Biochemist: This site on a glutaredoxin domain-containing protein from Bacillaceae mixes small hydrophobic patches with charged side chains and exposed backbone. How can a nanobody cover the greasy parts while satisfying the polar groups it takes out of water?

The target is: MGDHEVIVYTSENSSQCEKLLDQLSQWDINYKQCNVTEYKEYLNELQEAGIYGTPATFVDERVVLGTQLNKIKQALGIADQYQSYMSFDR

The starting nanobody is: EVQLLESGGGEVQPGGSLRLSCAASGFTVSTSLMSWYRQAPGKQREWVSTIINDGDTLYAESVKGRFTISRDNAKNTLYLQMSSLRAEDTAVYYCAKLSFSKSKGPPATKSWGQGTLVTVKP

Folding the sequences together gives this model.
Amino acid sequence: MGDHEVIVYTSENSSQCEKLLDQLSQWDINYKQCNVTEYKEYLNELQEAGIYGTPATFVDERVVLGTQLNKIKQALGIADQYQSYMSFDR
Amino acid sequence: EVQLLESGGGEVQPGGSLRLSCAASGFTVSTSLMSWYRQAPGKQREWVSTIINDGDTLYAESVKGRFTISRDNAKNTLYLQMSSLRAEDTAVYYCAKLSFSKSKGPPATKSWGQGTLVTVKP
Repeated sequence: MGDHEVIVYTSENSSQCEKLLDQLSQWDINYKQCNVTEYKEYLNELQEAGIYGTPATFVDERVVLGTQLNKIKQALGIADQYQSYMSFDR
Repeated sequence: EVQLLESGGGEVQPGGSLRLSCAASGFTVSTSLMSWYRQAPGKQREWVSTIINDGDTLYAESVKGRFTISRDNAKNTLYLQMSSLRAEDTAVYYCAKLSFSKSKGPPATKSWGQGTLVTVKP
């Protein structure tokens, strides 16, 4: 697992944000969640860069807008996994 | 140390064009979130354009279709190509590097250049 700093800006009641966070969890990625609904300063940070939507994912200093999971995967250095653990490896 | 140096400003007639440059050192432009801002006399500094690490670009509505942000990785330099300039584009233009780091807490940090003046004559 690469050693990346991962920050995800999210909104409450957003299915896109929920899907993204679920995927990060499936990839076993540690991340900091910045909830823009709870904390207006997080929203201000995004808007000062011209980013008006969530989710926005920062991997180190790279940003991926929306639910572009392939771009997030590439930024994290994750290879395609053809074999997820099922029940065979016990 | 992060350093940013803007250049290319000057006087231009309405409808004219200018290209601003921002020479960067102490970090890599192509892997950073880079932006242009501007500050007109008596106004707050406002966001103009952003280029992100994968090359996608974002523009303030007031400049869409007239300004183009770009970068040259070999020169570690950020650009703003301005065309169809208007009097309201008169401002000091700043480039900035934005850093989003969880080790620093919630607010992102910005590193600024000294700015370059663009004057669009009436």

Structural biologist: Every structure and effect we discuss is predicted, and none is measured. Numbering runs sequentially along each chain. Initially, binder CDR1 and CDR2 meet the target strand around Val63, framework residues meet target Glu48 to Gly50, and CDR3 reaches target Tyr9, Phe58 and Glu5.

Biochemist: The first trial is Ser32His/Asn53Lys. Binder Ser32 has no steady contact, while Asn53 lies against target Arg62 and hydrogen-bonds to the Val63 backbone. Does this weaken or strengthen association?

Structural biologist: It greatly weakens predicted association. The variant has no reliable placement, and the two replacements' effects cannot be separated.

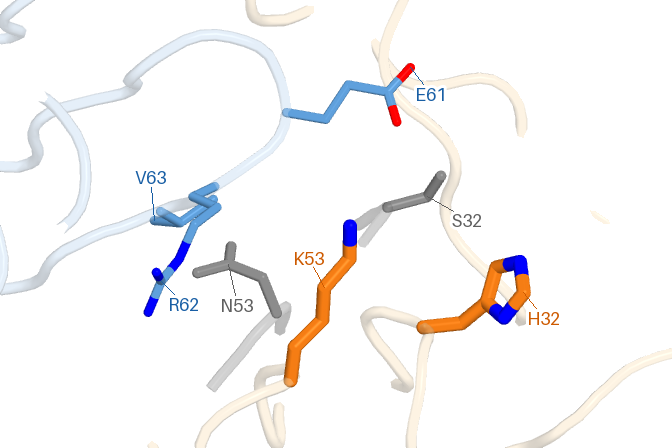
Ser32His/Asn53Lys near target Glu61, Arg62 and Val63, with old side chains gray, new ones orange and target residues blue. In every panel, a dashed line is a polar contact in that particular model; the discussion ignores those that don't recur across predictions.

Biochemist: Asn53Tyr changes that same asparagine alone. What is the effect on binding?

Structural biologist: Neutral, as modelled, so asparagine stays. Tyrosine still leans on target Arg62 but loses the Val63 hydrogen bond. Its broad ring may compensate through packing.

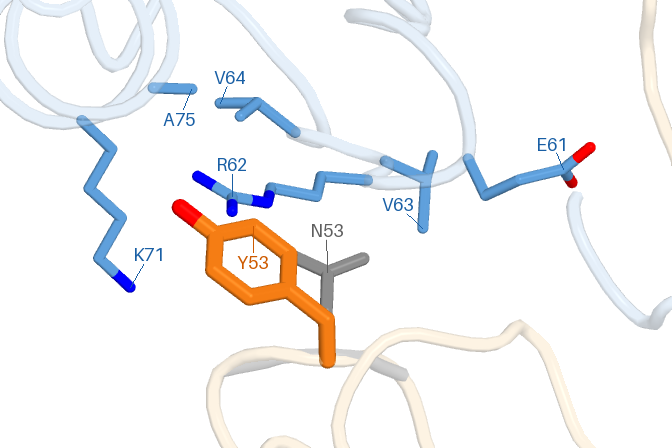
Asn53Tyr near target Glu61, Arg62 and Val63.

Biochemist: Binder Ser103 only grazes target Glu5. Does Ser103Lys make a better or worse binder?

Structural biologist: Neither; predicted binding is comparable, and serine stays. Lysine also just brushes Glu5, forming no salt bridge despite their opposite charges.

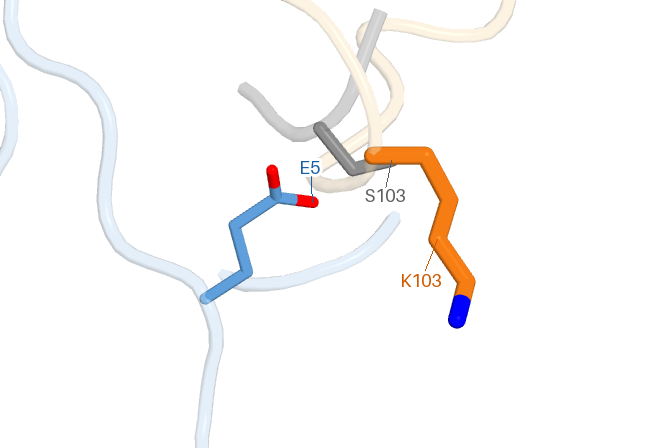
Ser103Lys beside target Glu5.

Biochemist: Binder Leu33, in CDR1, rests against target Val63. Does binding rise after Leu33Arg?

Structural biologist: No, it is predicted to fall. Arginine hydrogen-bonds to the target Ala49 backbone, and the binder shifts. Its Thr50 and Asp56 gain bonds to target Gly50 and Gln68, but its Tyr37 and Thr50 lose theirs to the backbone of target Glu48 and Ala49. Accommodating the long, charged side chain seems to spoil the original fit.

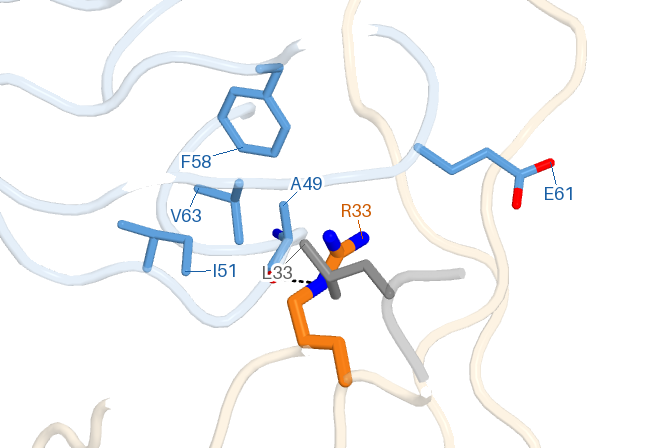
Leu33Arg among target Ala49, Phe58 and Val63.

Biochemist: Leu33Phe swaps that leucine beside target Val63 for an aromatic residue. What would you anticipate?

Structural biologist: A decline in computed binding, with no dependable bound arrangement. Hydrophobicity alone appears insufficient here; leucine's size and shape probably matter too.

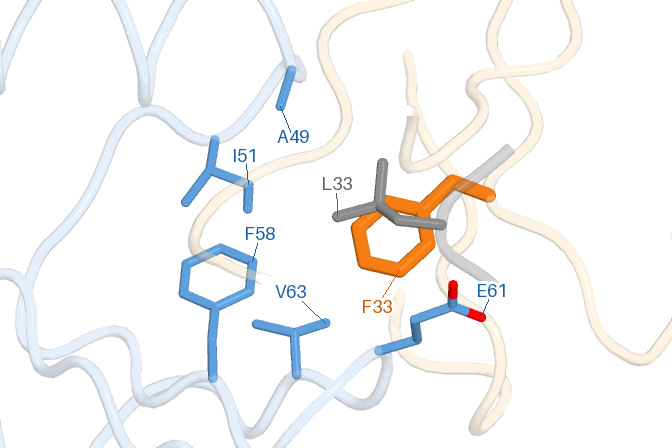
Leu33Phe among target Ile51, Phe58 and Val63.

Biochemist: Binder Ile52 sits against target Val63 and Leu65, and binder Lys97 skims target Glu61. Is Ile52Trp/Lys97Tyr stronger or weaker than the best design so far?

Structural biologist: Far weaker in the prediction, and its position is uncertain. Tryptophan might crowd the target strand, but this pair isolates neither replacement.

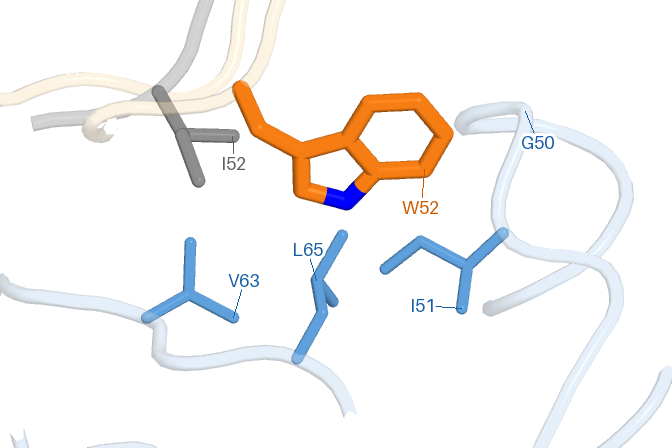
Ile52Trp near target Val63 and Leu65.

Biochemist: In CDR3, Phe100 nestles against target Tyr9 and Phe58. Does Phe100Glu weaken or strengthen association?

Structural biologist: It sharply weakens modelled association, leaving no convincing placement. It probably sacrifices aromatic packing while bringing a carboxylate, which is costly to dehydrate, to a hydrophobic patch.

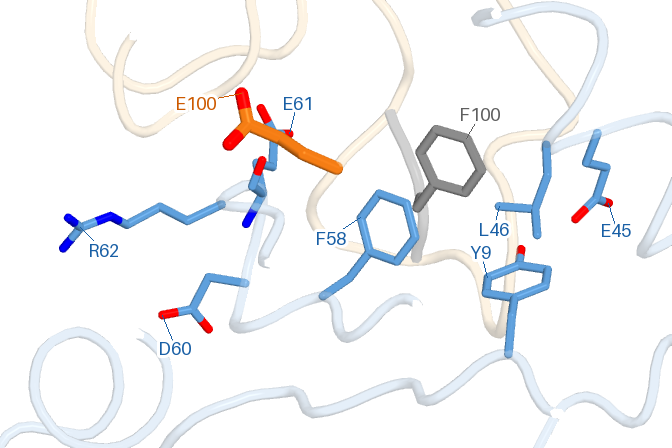
Phe100Glu laid onto the earlier design's pose, near target Tyr9, Glu45 and Phe58.

Biochemist: Ile52Phe alone changes the binder's contact with target Val63 and Leu65. What is its effect?

Structural biologist: Strongly negative for predicted binding. No trustworthy complex emerges, so I can only infer that a rigid ring fits poorly where compact isoleucine sits. That would also fit the tryptophan result.

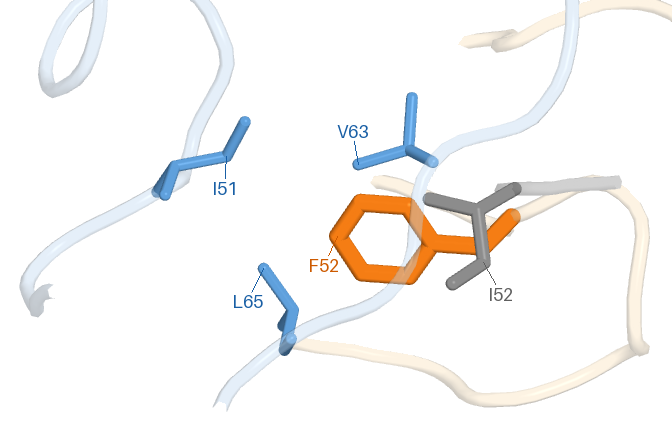
Ile52Phe beside target Ile51, Val63 and Leu65.

Biochemist: Asn53Asp/Lys97Phe replaces the asparagine bonded to target Val63 and the lysine just reaching target Glu61. A better binder or a worse one?

Structural biologist: A much worse one, by prediction, with no settled orientation. Aspartate lacks asparagine's side-chain hydrogen-bond donor, but either replacement could be responsible.

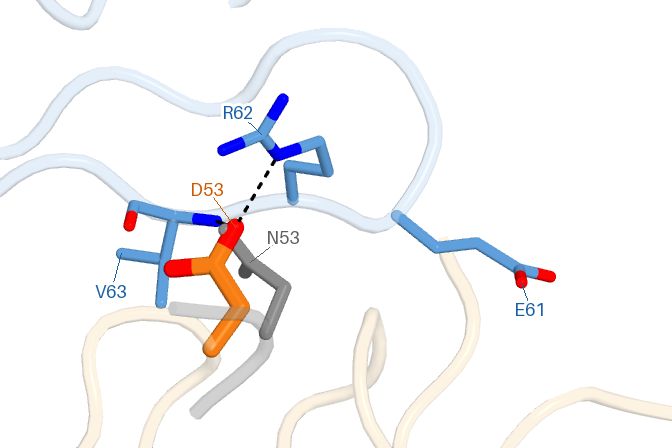
Asn53Asp near target Glu61, Arg62 and Val63.

Biochemist: Binder Lys102 lies along target Glu5 and hydrogen-bonds to it through its own backbone. Does binding rise with Lys102Leu?

Structural biologist: Yes, predicted binding rises greatly, making this the best design so far. Leucine keeps those contacts and adds packing against target Ile7 and Lys32. The backbones of binder Ser103 and Gly105 now bond to Lys32, and binder Pro107 meets Ile7. Removing a positive charge near the target lysine may let the loop settle closer.

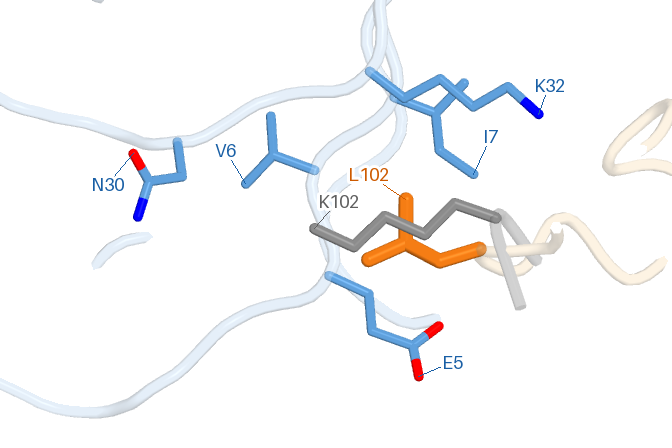
Lys102Leu among target Glu5, Ile7 and Lys32.

Biochemist: With Leu102 carried forward, binder Pro106 lightly brushes target Glu41, Tyr42 and Glu45, while Pro107 contacts target Ile7, Tyr9, Cys34 and Tyr42. What do you expect from Pro106Lys/Pro107Asn?

Structural biologist: An improvement in computed binding, so both are kept. Lys106 rests against target Glu45. Asn107 retains the Ile7 contact, hydrogen-bonds to target Tyr9 and Lys32, and bonds through its backbone to Glu45. Proline has no backbone NH to donate, so supplying one plausibly helps, though neither replacement earns separate credit.

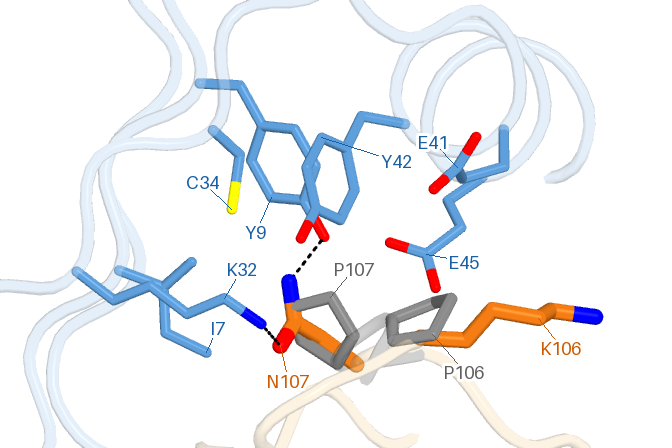
Pro106Lys/Pro107Asn near target Ile7, Tyr9, Lys32 and Glu45.

Biochemist: Binder Leu98 touches target Ala49; binder Ala108 touches target Glu45 and bonds to it through its own backbone. Is Leu98Ile/Ala108His stronger or weaker than the best design so far?

Structural biologist: Weaker, as predicted. Both keep their packing partners, but His108 loses the backbone bond. Binder Ser101 and Asn107 gain bonds to target Glu5 and Glu45, yet binder Ser103 and Gly105 release target Lys32, and Lys106 leaves Glu45. The pair may distort how CDR3 sits.

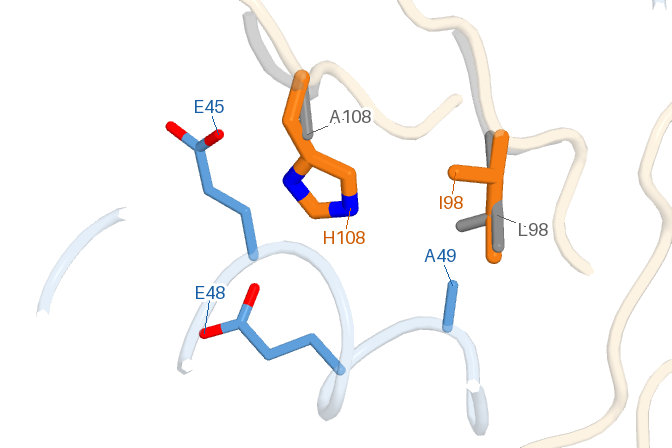
Leu98Ile/Ala108His beside target Glu45, Glu48 and Ala49.

Biochemist: Binder Asn53 still meets target Arg62 and the Val63 backbone. Does Asn53Gln weaken or strengthen association?

Structural biologist: It strengthens predicted association and is carried forward. Glutamine preserves both contacts and adds a hydrogen bond to the target Glu61 backbone. Its extra methylene probably lets the amide reach both backbone partners.

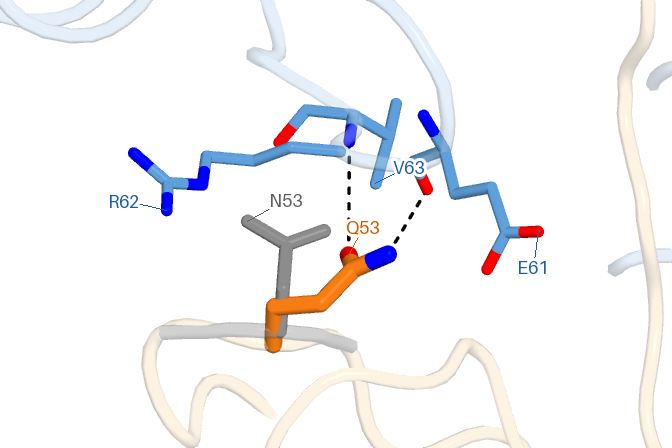
Asn53Gln alongside target Glu61, Arg62 and Val63.

Biochemist: Gln53Leu/Ala108Arg replaces that glutamine and the alanine bonded to target Glu45. What is the effect?

Structural biologist: Very negative for modelled binding. Leu53 touches target Glu61 and Arg62, but its side chain cannot hydrogen-bond. Arg108 bonds to the target Glu45 backbone and forms a salt bridge with target Glu48. Meanwhile binder Ile52 loses target Leu65, and binder Ser103 and Gly105 lose target Lys32. The combined losses apparently outweigh the new ion pair.

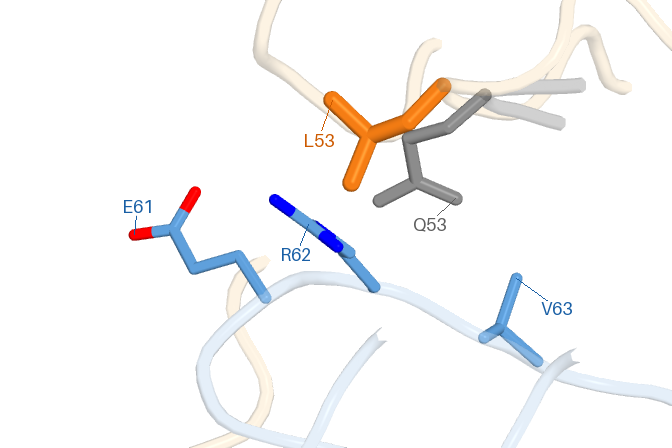
Gln53Leu near target Glu61, Arg62 and Val63.

Biochemist: Ala108Met changes only the alanine against target Glu45. Is that a better or worse binder?

Structural biologist: Neither; it is predicted to be comparable, so alanine stays. Methionine keeps the Glu45 contacts, including the backbone bond, and reaches target Glu48, while binder Lys106 loses Glu45. Gain and loss may cancel.

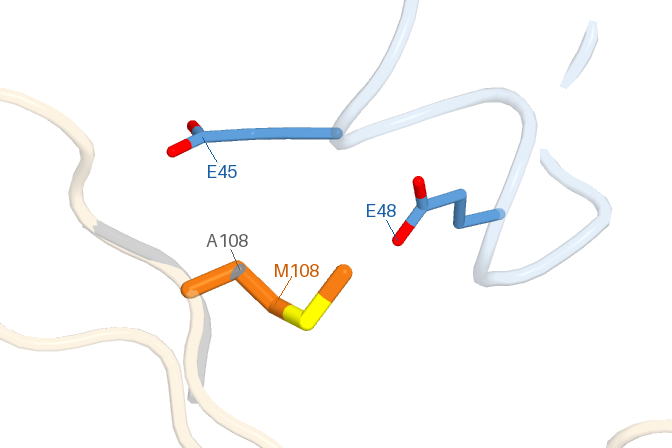
Ala108Met beside target Glu45 and Glu48.

Biochemist: Binder Ser99, in CDR3, has no consistent target partner. Does binding rise after Ser99Val?

Structural biologist: No, computed binding stays flat, and serine remains. Valine reaches target Glu61, but a small nonpolar contact with a charged residue probably offers little.

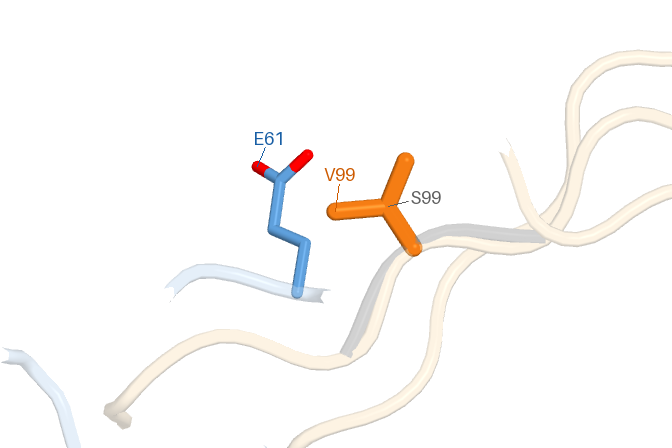
Ser99Val beside target Glu61.

Biochemist: Binder Gln53 bonds to target Glu61 and Val63, and binder Asn107 to target Tyr9, Lys32 and Glu45. What would you anticipate from Gln53Thr/Asn107Ser?

Structural biologist: A steep decline in predicted binding. Thr53 keeps the Val63 bond and contact with target Arg62 but loses Glu61, while Ser107 makes only glancing contacts. Binder Ser103 and Gly105 also let go of Lys32, and Lys106 of Glu45. Both shorter side chains may lack reach, though their shares of the loss are unknown.

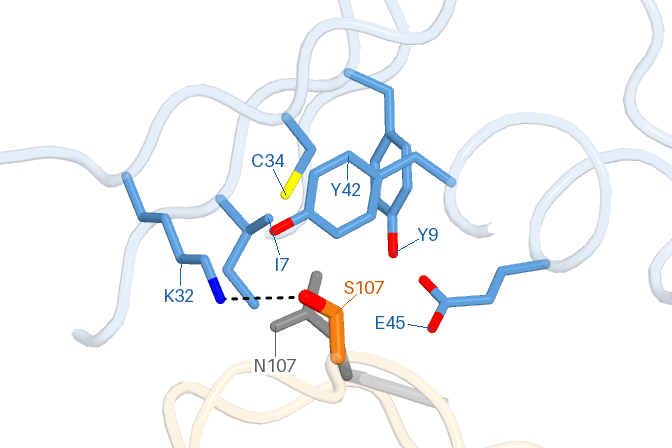
Asn107Ser near target Tyr9, Lys32 and Glu45.

Biochemist: Binder Leu102 now lies against target Glu5 and Lys32, with its backbone bonded to Glu5. Is Leu102Met stronger or weaker than the best design so far?

Structural biologist: About on par in the prediction, so leucine stays. Methionine keeps those contacts and also touches target Ile7, suggesting that either nonpolar side chain suits this spot.

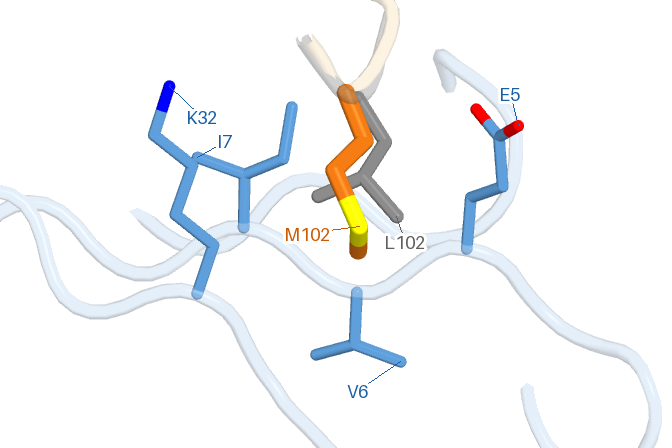
Leu102Met among target Glu5, Ile7 and Lys32.

Biochemist: Which design is best overall?

Structural biologist: The one carrying Asn53Gln/Lys102Leu/Pro106Lys/Pro107Asn. It is predicted to bind far better than the start, with a confidently modelled interface.

Its sequence is: EVQLLESGGGEVQPGGSLRLSCAASGFTVSTSLMSWYRQAPGKQREWVSTIIQDGDTLYAESVKGRFTISRDNAKNTLYLQMSSLRAEDTAVYYCAKLSFSLSKGKNATKSWGQGTLVTVKP

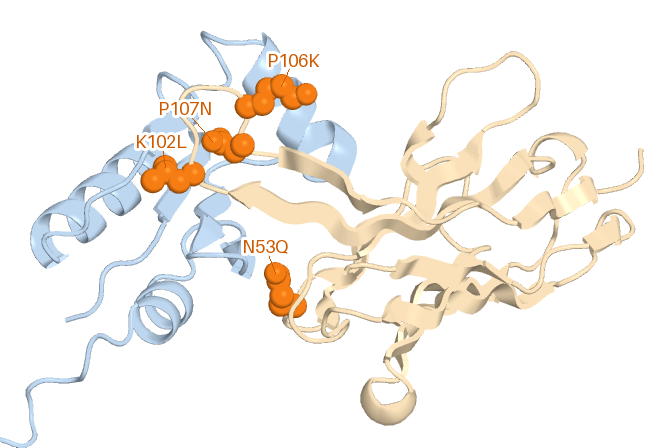
The whole final complex, with the target pale blue, the binder pale orange and side chains that differ from the start as orange spheres.

Biochemist: What does this target want from a binder?

Structural biologist: The predictions favor a closely fitted hydrophobic center: aliphatic Leu33 and Ile52 against the target strand at Val63, and aromatic Phe100 against target Tyr9 and Phe58. At binder position 102, they prefer leucine or methionine to lysine.

Around these, they favor amides that reach several partners: Gln53 at the target Glu61 and Val63 backbone, and Asn107, introduced together with Lys106, at target Tyr9, Lys32 and Glu45. Binder Tyr37, Trp47 and Thr50 add contacts, and Asp54 and Lys110 form salt bridges with target Lys71 and Glu48, though no trial replaces them.

The predictions argue against rings at binder positions 33 and 52, arginine at 33 and glutamate at 100. They also disfavor paired replacements that give up the amide bonds or pull the CDR3 backbone from target Lys32, even when new contacts appear elsewhere.